Researcher: The target is an SMI1/KNR4 family protein from Mucilaginibacter: MENLVGLLSKYGFEPRSQPLALAILAAIPFELPEDYLFYLKNYETFEDFIVSEYVSLWTADELLETNEGFGITENLPNVFGIGGNGGGEFIGIEFLSNGTHRIILSDLVSLEEEYFIEIGKSFSDMLIRLDNGREWFE

The starting antibody Fv, with heavy (HC) and light (LC) chains each numbered sequentially: VH: EVKLQQSGAELVKPGASVKLSCTASGFTFTNFYNHWVKQRPGQGLEWIGRIDPKDGETKYDPKFQGKATITVDMYSNIAYLRLTSLTSEDTAVYYCGRSYEDGAIFLWGAGTTVTVSS VL: DIELTQSPSSVPVTLGESVSISCRSSTSLVNSKGLQRLYWFLQRPGQSPQLLIYYGSKRYSGVSDRFSGSGSGTDFTLRISRVEAGDFGVYYCLQSNQTPDTFGSGTKLEIK

Here is the predicted structure of the unmutated complex.
């Protein structure tokens, strides 16, 4: 978490002024990874560049509606969408059958696993890759 | 798979109105703007306007104010383009498209041909 | 209205060559967040447009790395390396920085 807090500060993520409502967290049907959950509880939403990639993280109270609205909930039952890049792709947490997860980028058209691109082993790793200047499609 | 299905070709008389449809499948409309784009035979693309389905807010090119009306039916996942007072200048292919808010139009329908003939 | 001027209007190209297409805007296309609100599309004969590049330089998912976008502010370039048969058609730029959204006039890529 120390490394995550440093990255969030570097890119100007805003700490929450009010605690995230517990009812919002309780409604999420996934056990969220600890680092993403820490971000979600302690920081406001974010929409800006991280080096060369534009990152738009969805607000906590809209996560479920947005997943349903983009068809992620229906078509990708092991994926929880958390943001986008403004270009018709979404950033998601893919929960794997072995109990681990990864962060993926995928298109909003196919909604199929064969088009997933791994952009991090975790939310923190995704931010580290971006901080190092990595692009989505490299 | 997510698709945009456009209504069939229209043959209409000058002065008439027509209502074109664009049906989304595989998702709901909540976070996608729906765009309409005109292309006359042998010519380039013209942006008509778009609608935010969450609140019904529309934006239009001023050239299409009074000509075009964009609406959405949230229950049926259909976006509409209504064209009124048709002339030969309205003969074109009309594409629907979707974007994530003000981002790129990443998904396009196959187009609907409107032919206005006297 | 923002005017987008594309050049050239057409360009004959031999398969395997590289080509560059220009889009020039009458005003800056950079928004308050620093996003370049400029997009590139390909329309093959008889088909609807397809997205190639968004935000000036970002390739859309599934687009070949033979396509690259560059430029900033008012001057944008689409480069196509090692042109293939499937690359022929009309290329359009579009801006979304100021309503109304406006397309460029198009650049036709054709076999030499």

Modeller: Every structure and effect described here is a computed prediction, not a measurement.

Researcher: Does HC tyrosine 100 to tryptophan sacrifice predicted binding strength?

Modeller: Yes, a great deal. The tyrosine hydrogen-bonds to target Trp58 and rests against target Phe70. With tryptophan, no reliable bound arrangement emerges, perhaps because the larger ring does not fit.

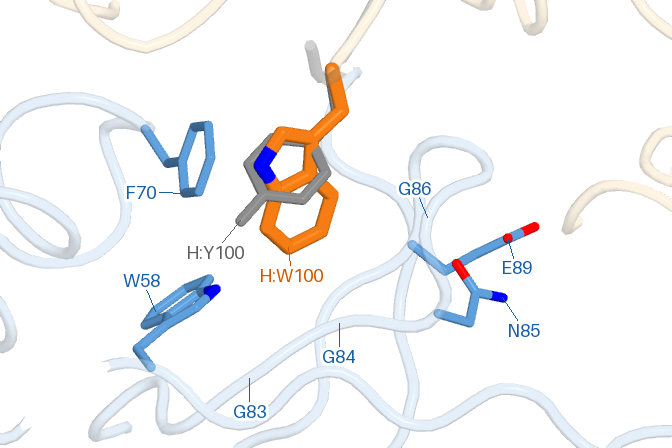
HC tyrosine 100 to tryptophan near target Trp58 and Phe70, with the old side chain gray, the new one orange and target residues blue. Throughout, dashed lines are the polar contacts of just the one model drawn; only those that persist from model to model count as bonds in the text.

Researcher: Tell me whether LC leucine 35 to tryptophan, with LC serine 61 to phenylalanine, leaves predicted binding better or worse.

Modeller: Far worse. The leucine lies against target Phe49 and Tyr54, and the serine against target Glu89, Asp107 and Phe137. The variant has no dependable placement. Either bulky replacement could crowd its site, but their effects cannot be separated.

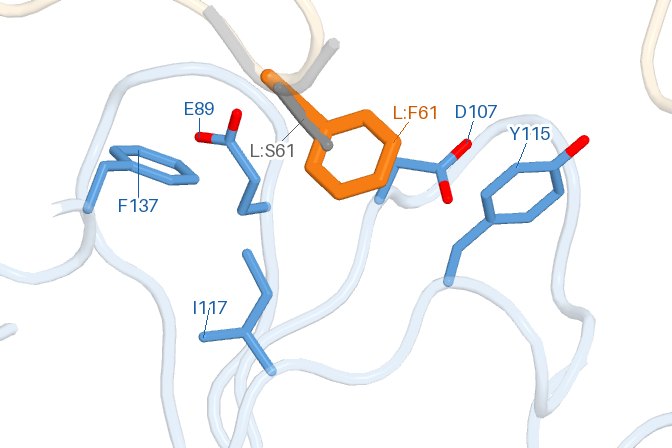
LC serine 61 to phenylalanine near target Glu89, Asp107 and Phe137.

Researcher: What is the net effect of HC asparagine 31 to arginine?

Modeller: A predicted gain in binding, making this design the current lead. Arginine keeps asparagine's contacts with target Thr66 and Phe70, touches Gly69, and adds a salt bridge to Glu62. Reaching that acidic helix residue probably outweighs the backbone hydrogen bond lost between HC Thr28 and target Gly69.

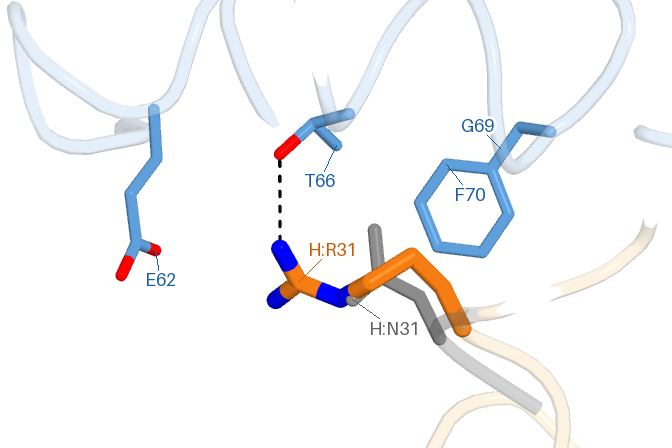
HC asparagine 31 to arginine near target Glu62, Thr66 and Phe70.

Researcher: Does HC phenylalanine 106 to tyrosine cost binding strength?

Modeller: No, predicted strength improves, and this becomes the current lead. Both rings lie against target Gly88, Leu108 and Val109, so the direct contacts do not explain it. Some packing shifts elsewhere, and new hydrogen bonds join HC Gly26 to target Asn75 and HC Arg98 to the target Gly69 backbone, suggesting slightly different seating.

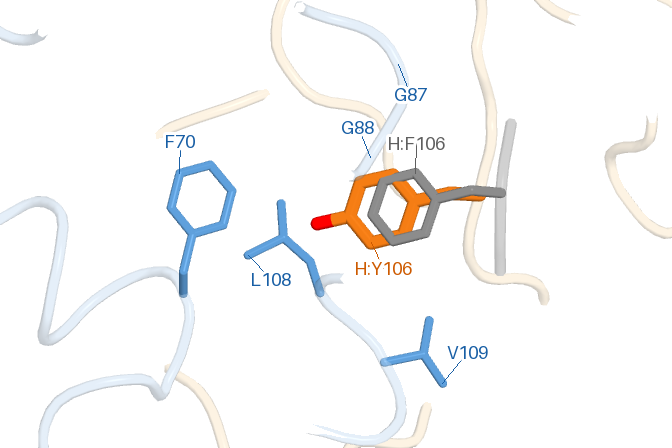
HC phenylalanine 106 to tyrosine near target Gly88, Leu108 and Val109.

Researcher: Is binding better or worse with LC tyrosine 54 to tryptophan?

Modeller: Much worse, by prediction. This framework tyrosine hydrogen-bonds to target Asn85 and Glu89 while lying against Gly87. Tryptophan yields no trustworthy complex, plausibly because it is bulkier and lacks the hydroxyl.

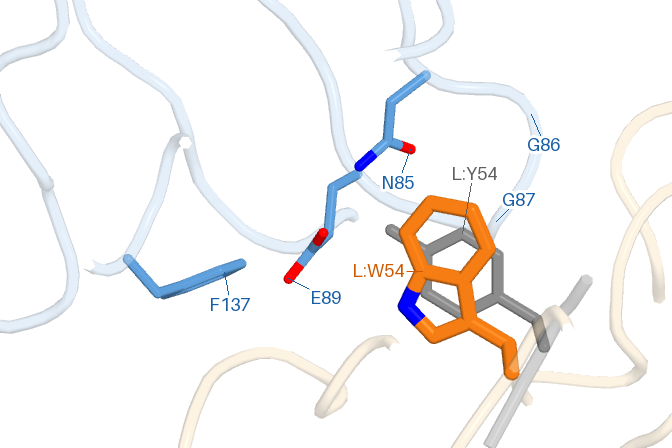
LC tyrosine 54 to tryptophan near target Asn85, Gly87 and Glu89.

Researcher: What is the net effect of LC tyrosine 54 to aspartate?

Modeller: A loss in computed binding. Aspartate hydrogen-bonds to the target Gly88 backbone, but gives up the tyrosine's contacts and puts negative charge beside target Glu89. Both substitutions suggest this site suits tyrosine's particular combination of ring and hydroxyl.

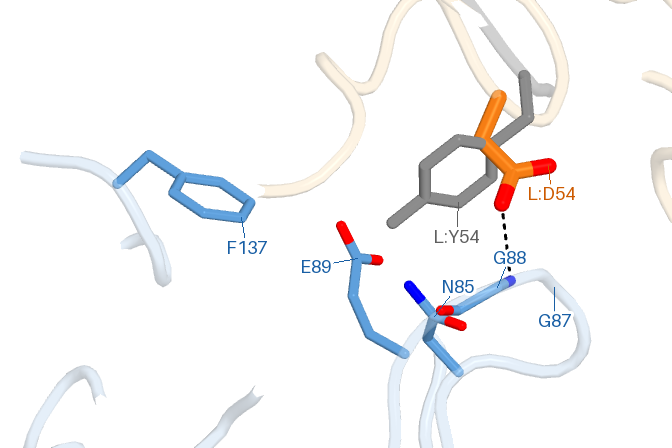
LC tyrosine 54 to aspartate near target Asn85, Gly88 and Glu89.

Researcher: Does HC tyrosine 106 to aspartate sacrifice strength?

Modeller: Yes, predicted strength falls sharply. Of the ring's three partners, only target Val109 remains, and HC Val2 loses its backbone hydrogen bond to that residue. A short, charged side chain probably covers this nonpolar patch poorly.

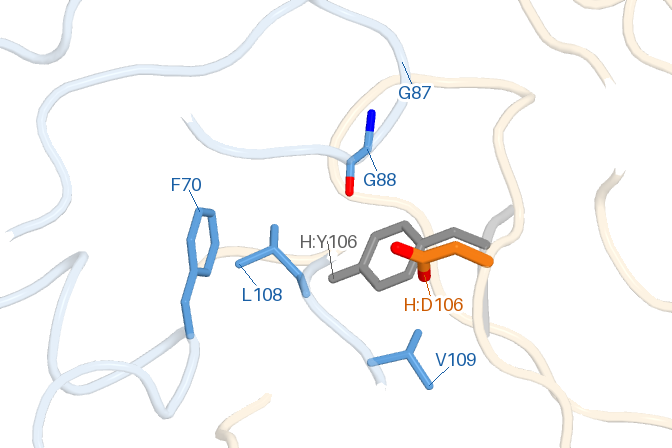
HC tyrosine 106 to aspartate near target Gly88, Leu108 and Val109.

Researcher: Tell me whether LC lysine 33 to arginine binds better or worse than the current lead.

Modeller: It is predicted to bind far worse. Lysine hydrogen-bonds to the target Glu47 backbone and forms a salt bridge with Asp48. Arginine instead pairs with the charge of target Glu47, and touches and hydrogen-bonds to target Tyr54. Those contacts look reasonable and leave the size of the loss unexplained.

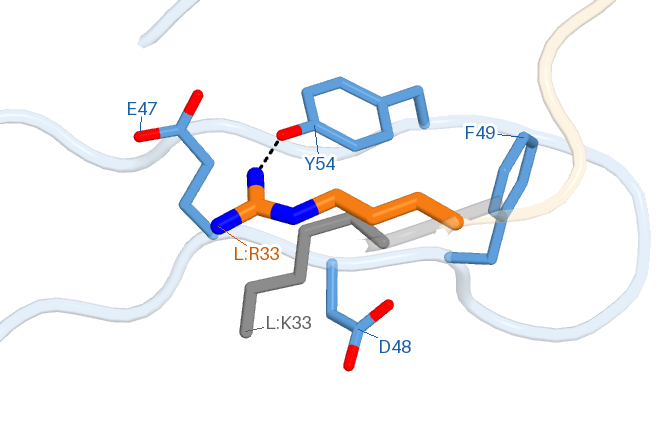
LC lysine 33 to arginine near target Glu47, Asp48 and Tyr54.

Researcher: What is the net effect of HC leucine 107 to methionine?

Modeller: A loss in modelled binding. Leucine sits against target Val109, whereas methionine only grazes Leu108 and Val109. The hydrogen bonds from HC Val2 and Gly26 also disappear. Branched leucine may hold this edge more steadily than a flexible chain.

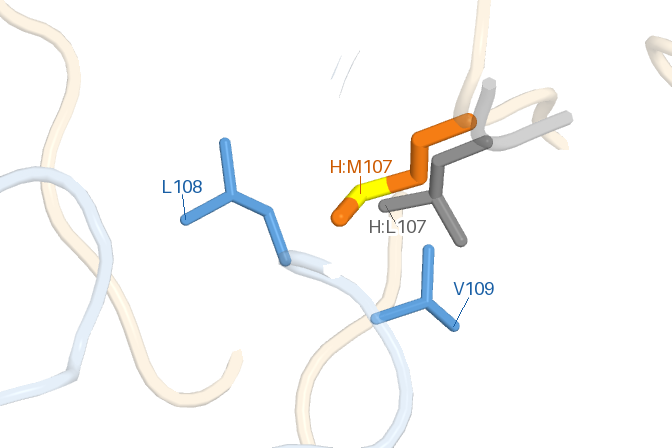
HC leucine 107 to methionine near target Leu108 and Val109.

Researcher: Does LC leucine 35 to isoleucine give up binding strength?

Modeller: Yes, the predicted drop is large. Both side chains contact target Phe49 and Tyr54, so the contacts offer no explanation. Branching nearer the backbone might disturb the binder's loop.

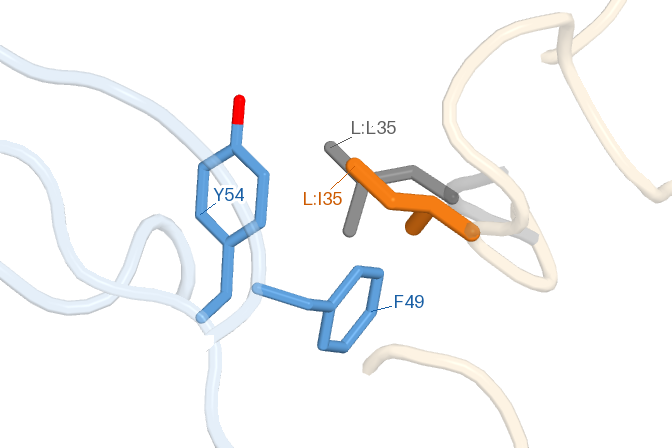
LC leucine 35 to isoleucine near target Phe49 and Tyr54.

Researcher: Is binding better or worse with HC tyrosine 106 to asparagine?

Modeller: Far worse in the prediction. Asparagine keeps target Val109 and hydrogen-bonds to the Gly88 backbone, but loses the packing against Gly88 and Leu108. Since it is neutral, the trouble at this position is probably the missing ring rather than charge alone.

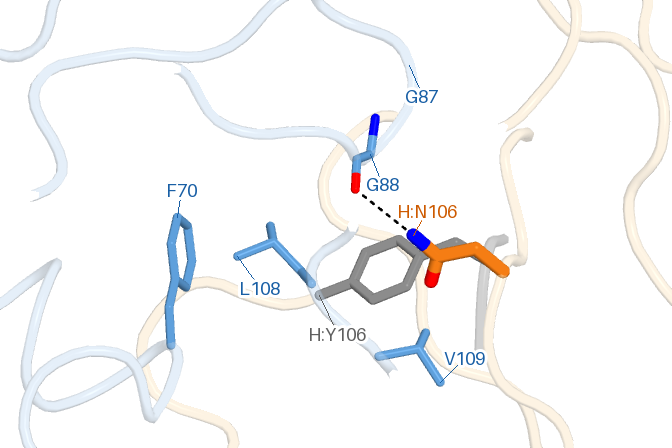
HC tyrosine 106 to asparagine near target Gly88, Leu108 and Val109.

Researcher: What is the net effect of HC alanine 104 to histidine?

Modeller: A large predicted loss. Histidine keeps alanine's contact with target Gly87 and adds hydrogen bonds to the Gly87 and Gly88 backbone, but LC Tyr60 loses touch with target Gly87. The larger side chain may crowd the binder's close approach to this glycine loop.

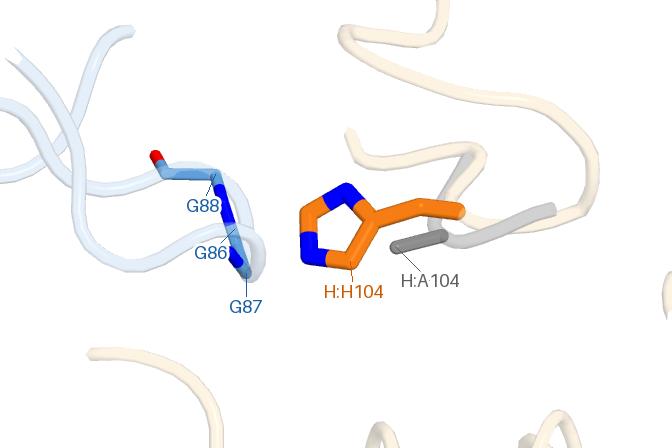
HC alanine 104 to histidine near target Gly86, Gly87 and Gly88.

Researcher: Does HC phenylalanine 27 to tryptophan, with HC tyrosine 106 to lysine, sacrifice strength?

Modeller: Yes, heavily, as modelled. The phenylalanine lies against target Phe70, while tryptophan merely brushes Val109. Lysine keeps target Val109 and gains a salt bridge to Asp107, but abandons Gly88 and Leu108. That resembles the other ringless variants at 106, though neither substitution can be blamed alone.

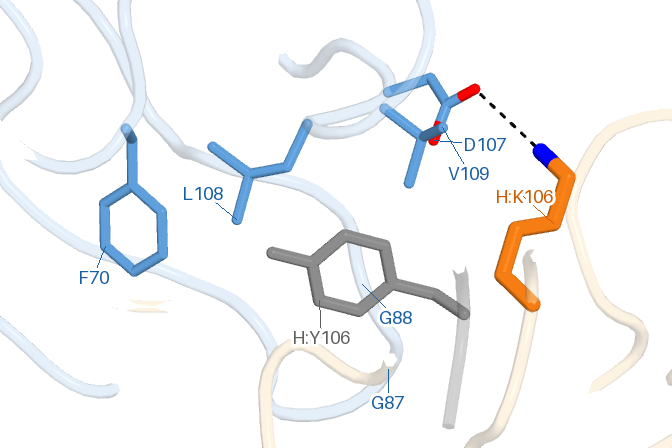
HC tyrosine 106 to lysine near target Asp107, Leu108 and Val109.

Researcher: Tell me whether HC leucine 107 to arginine leaves binding better or worse.

Modeller: The computed result is much worse. Leucine covers target Val109, and with arginine no convincing complex appears. A long, charged chain seems poorly matched to that hydrophobic contact.

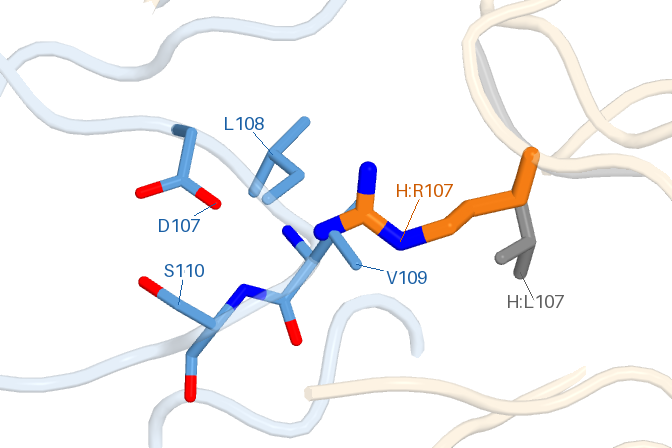
HC leucine 107 to arginine, overlaid on the earlier design's pose, near target Leu108 and Val109.

Researcher: What is the net effect of HC tyrosine 106 to phenylalanine, with LC arginine 59 to lysine?

Modeller: A predicted loss. The ring keeps its target partners, but HC Arg98 loses its hydrogen bond to target Gly69. LC Arg59 only skims target Glu89 and Phe137, and lysine skims only Phe137. The result agrees with the earlier preference for tyrosine, although the lysine may contribute.

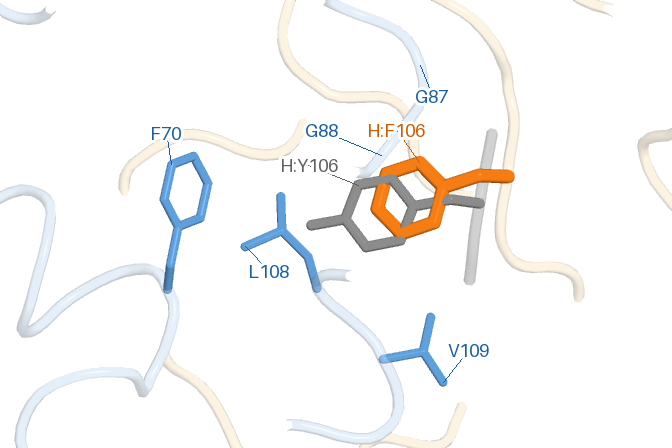
HC tyrosine 106 to phenylalanine near target Gly88, Leu108 and Val109.

Researcher: Does HC threonine 28 to glutamine, with HC tyrosine 100 to isoleucine, sacrifice strength?

Modeller: No, predicted strength improves, giving a new lead. The threonine grazes target Glu68 and Gly69, and glutamine makes no lasting contact. Isoleucine gives up tyrosine's contacts with target Trp58 and Gly86, keeps Phe70 and adds Leu108. Meanwhile HC Phe29 settles against target Glu65, Thr66 and Gly69, while the HC Gly26 and Arg98 hydrogen bonds go. Better hydrophobic packing may be responsible, but neither substitution earns separate credit.

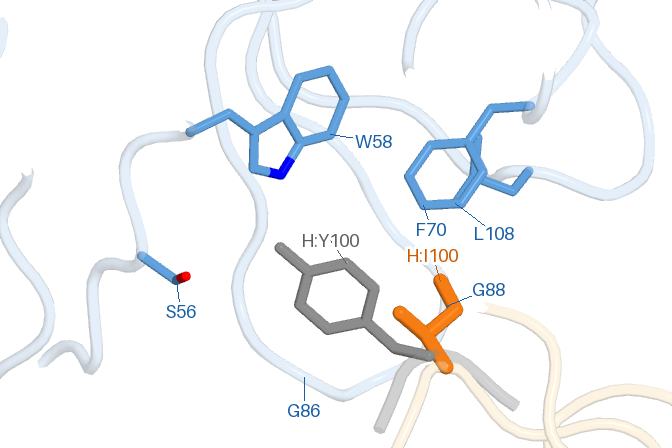
HC tyrosine 100 to isoleucine near target Trp58, Phe70 and Leu108.

Researcher: Which design is best overall?

Modeller: That one, which carries HC Gln28, Arg31, Ile100 and Tyr106. It is predicted to bind far better than the start, with a confidently modelled interface.

Its sequence is: VH: EVKLQQSGAELVKPGASVKLSCTASGFQFTRFYNHWVKQRPGQGLEWIGRIDPKDGETKYDPKFQGKATITVDMYSNIAYLRLTSLTSEDTAVYYCGRSIEDGAIYLWGAGTTVTVSS VL: DIELTQSPSSVPVTLGESVSISCRSSTSLVNSKGLQRLYWFLQRPGQSPQLLIYYGSKRYSGVSDRFSGSGSGTDFTLRISRVEAGDFGVYYCLQSNQTPDTFGSGTKLEIK

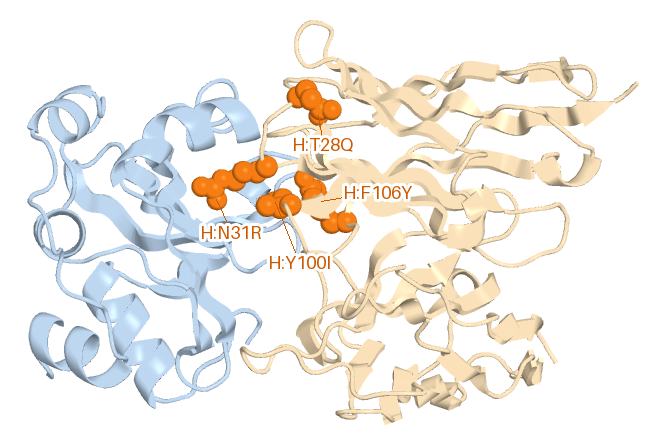
The whole final complex, with the target pale blue, the binder pale orange and side chains that differ from the start as orange spheres.

Researcher: What does this target want from a binder?

Modeller: The predictions favor hydrophobic cover over target Phe70, Leu108 and Val109, supplied by HC Phe29, Phe32, Ile100, Tyr106 and Leu107. HC 106 does best with an aromatic ring, preferably tyrosine, and HC 107 with leucine. At the edge, they favor HC Arg31 reaching target Glu62.

Along the target loop from Asn85 to Glu89, they favor a small residue at HC 104 and tyrosine at LC 54, with LC Tyr55, Tyr60 and Ser61 alongside. LC Leu35 suits target Phe49 and Tyr54, and LC Lys33 and Lys58 meet target Glu47 and Glu53.

They argue against tryptophan at HC 100 or LC 54, negative charge beside target Glu89, and trading hydrophobic packing for an extra polar contact. Even conservative substitutions at LC 33 and 35 are predicted to weaken binding sharply.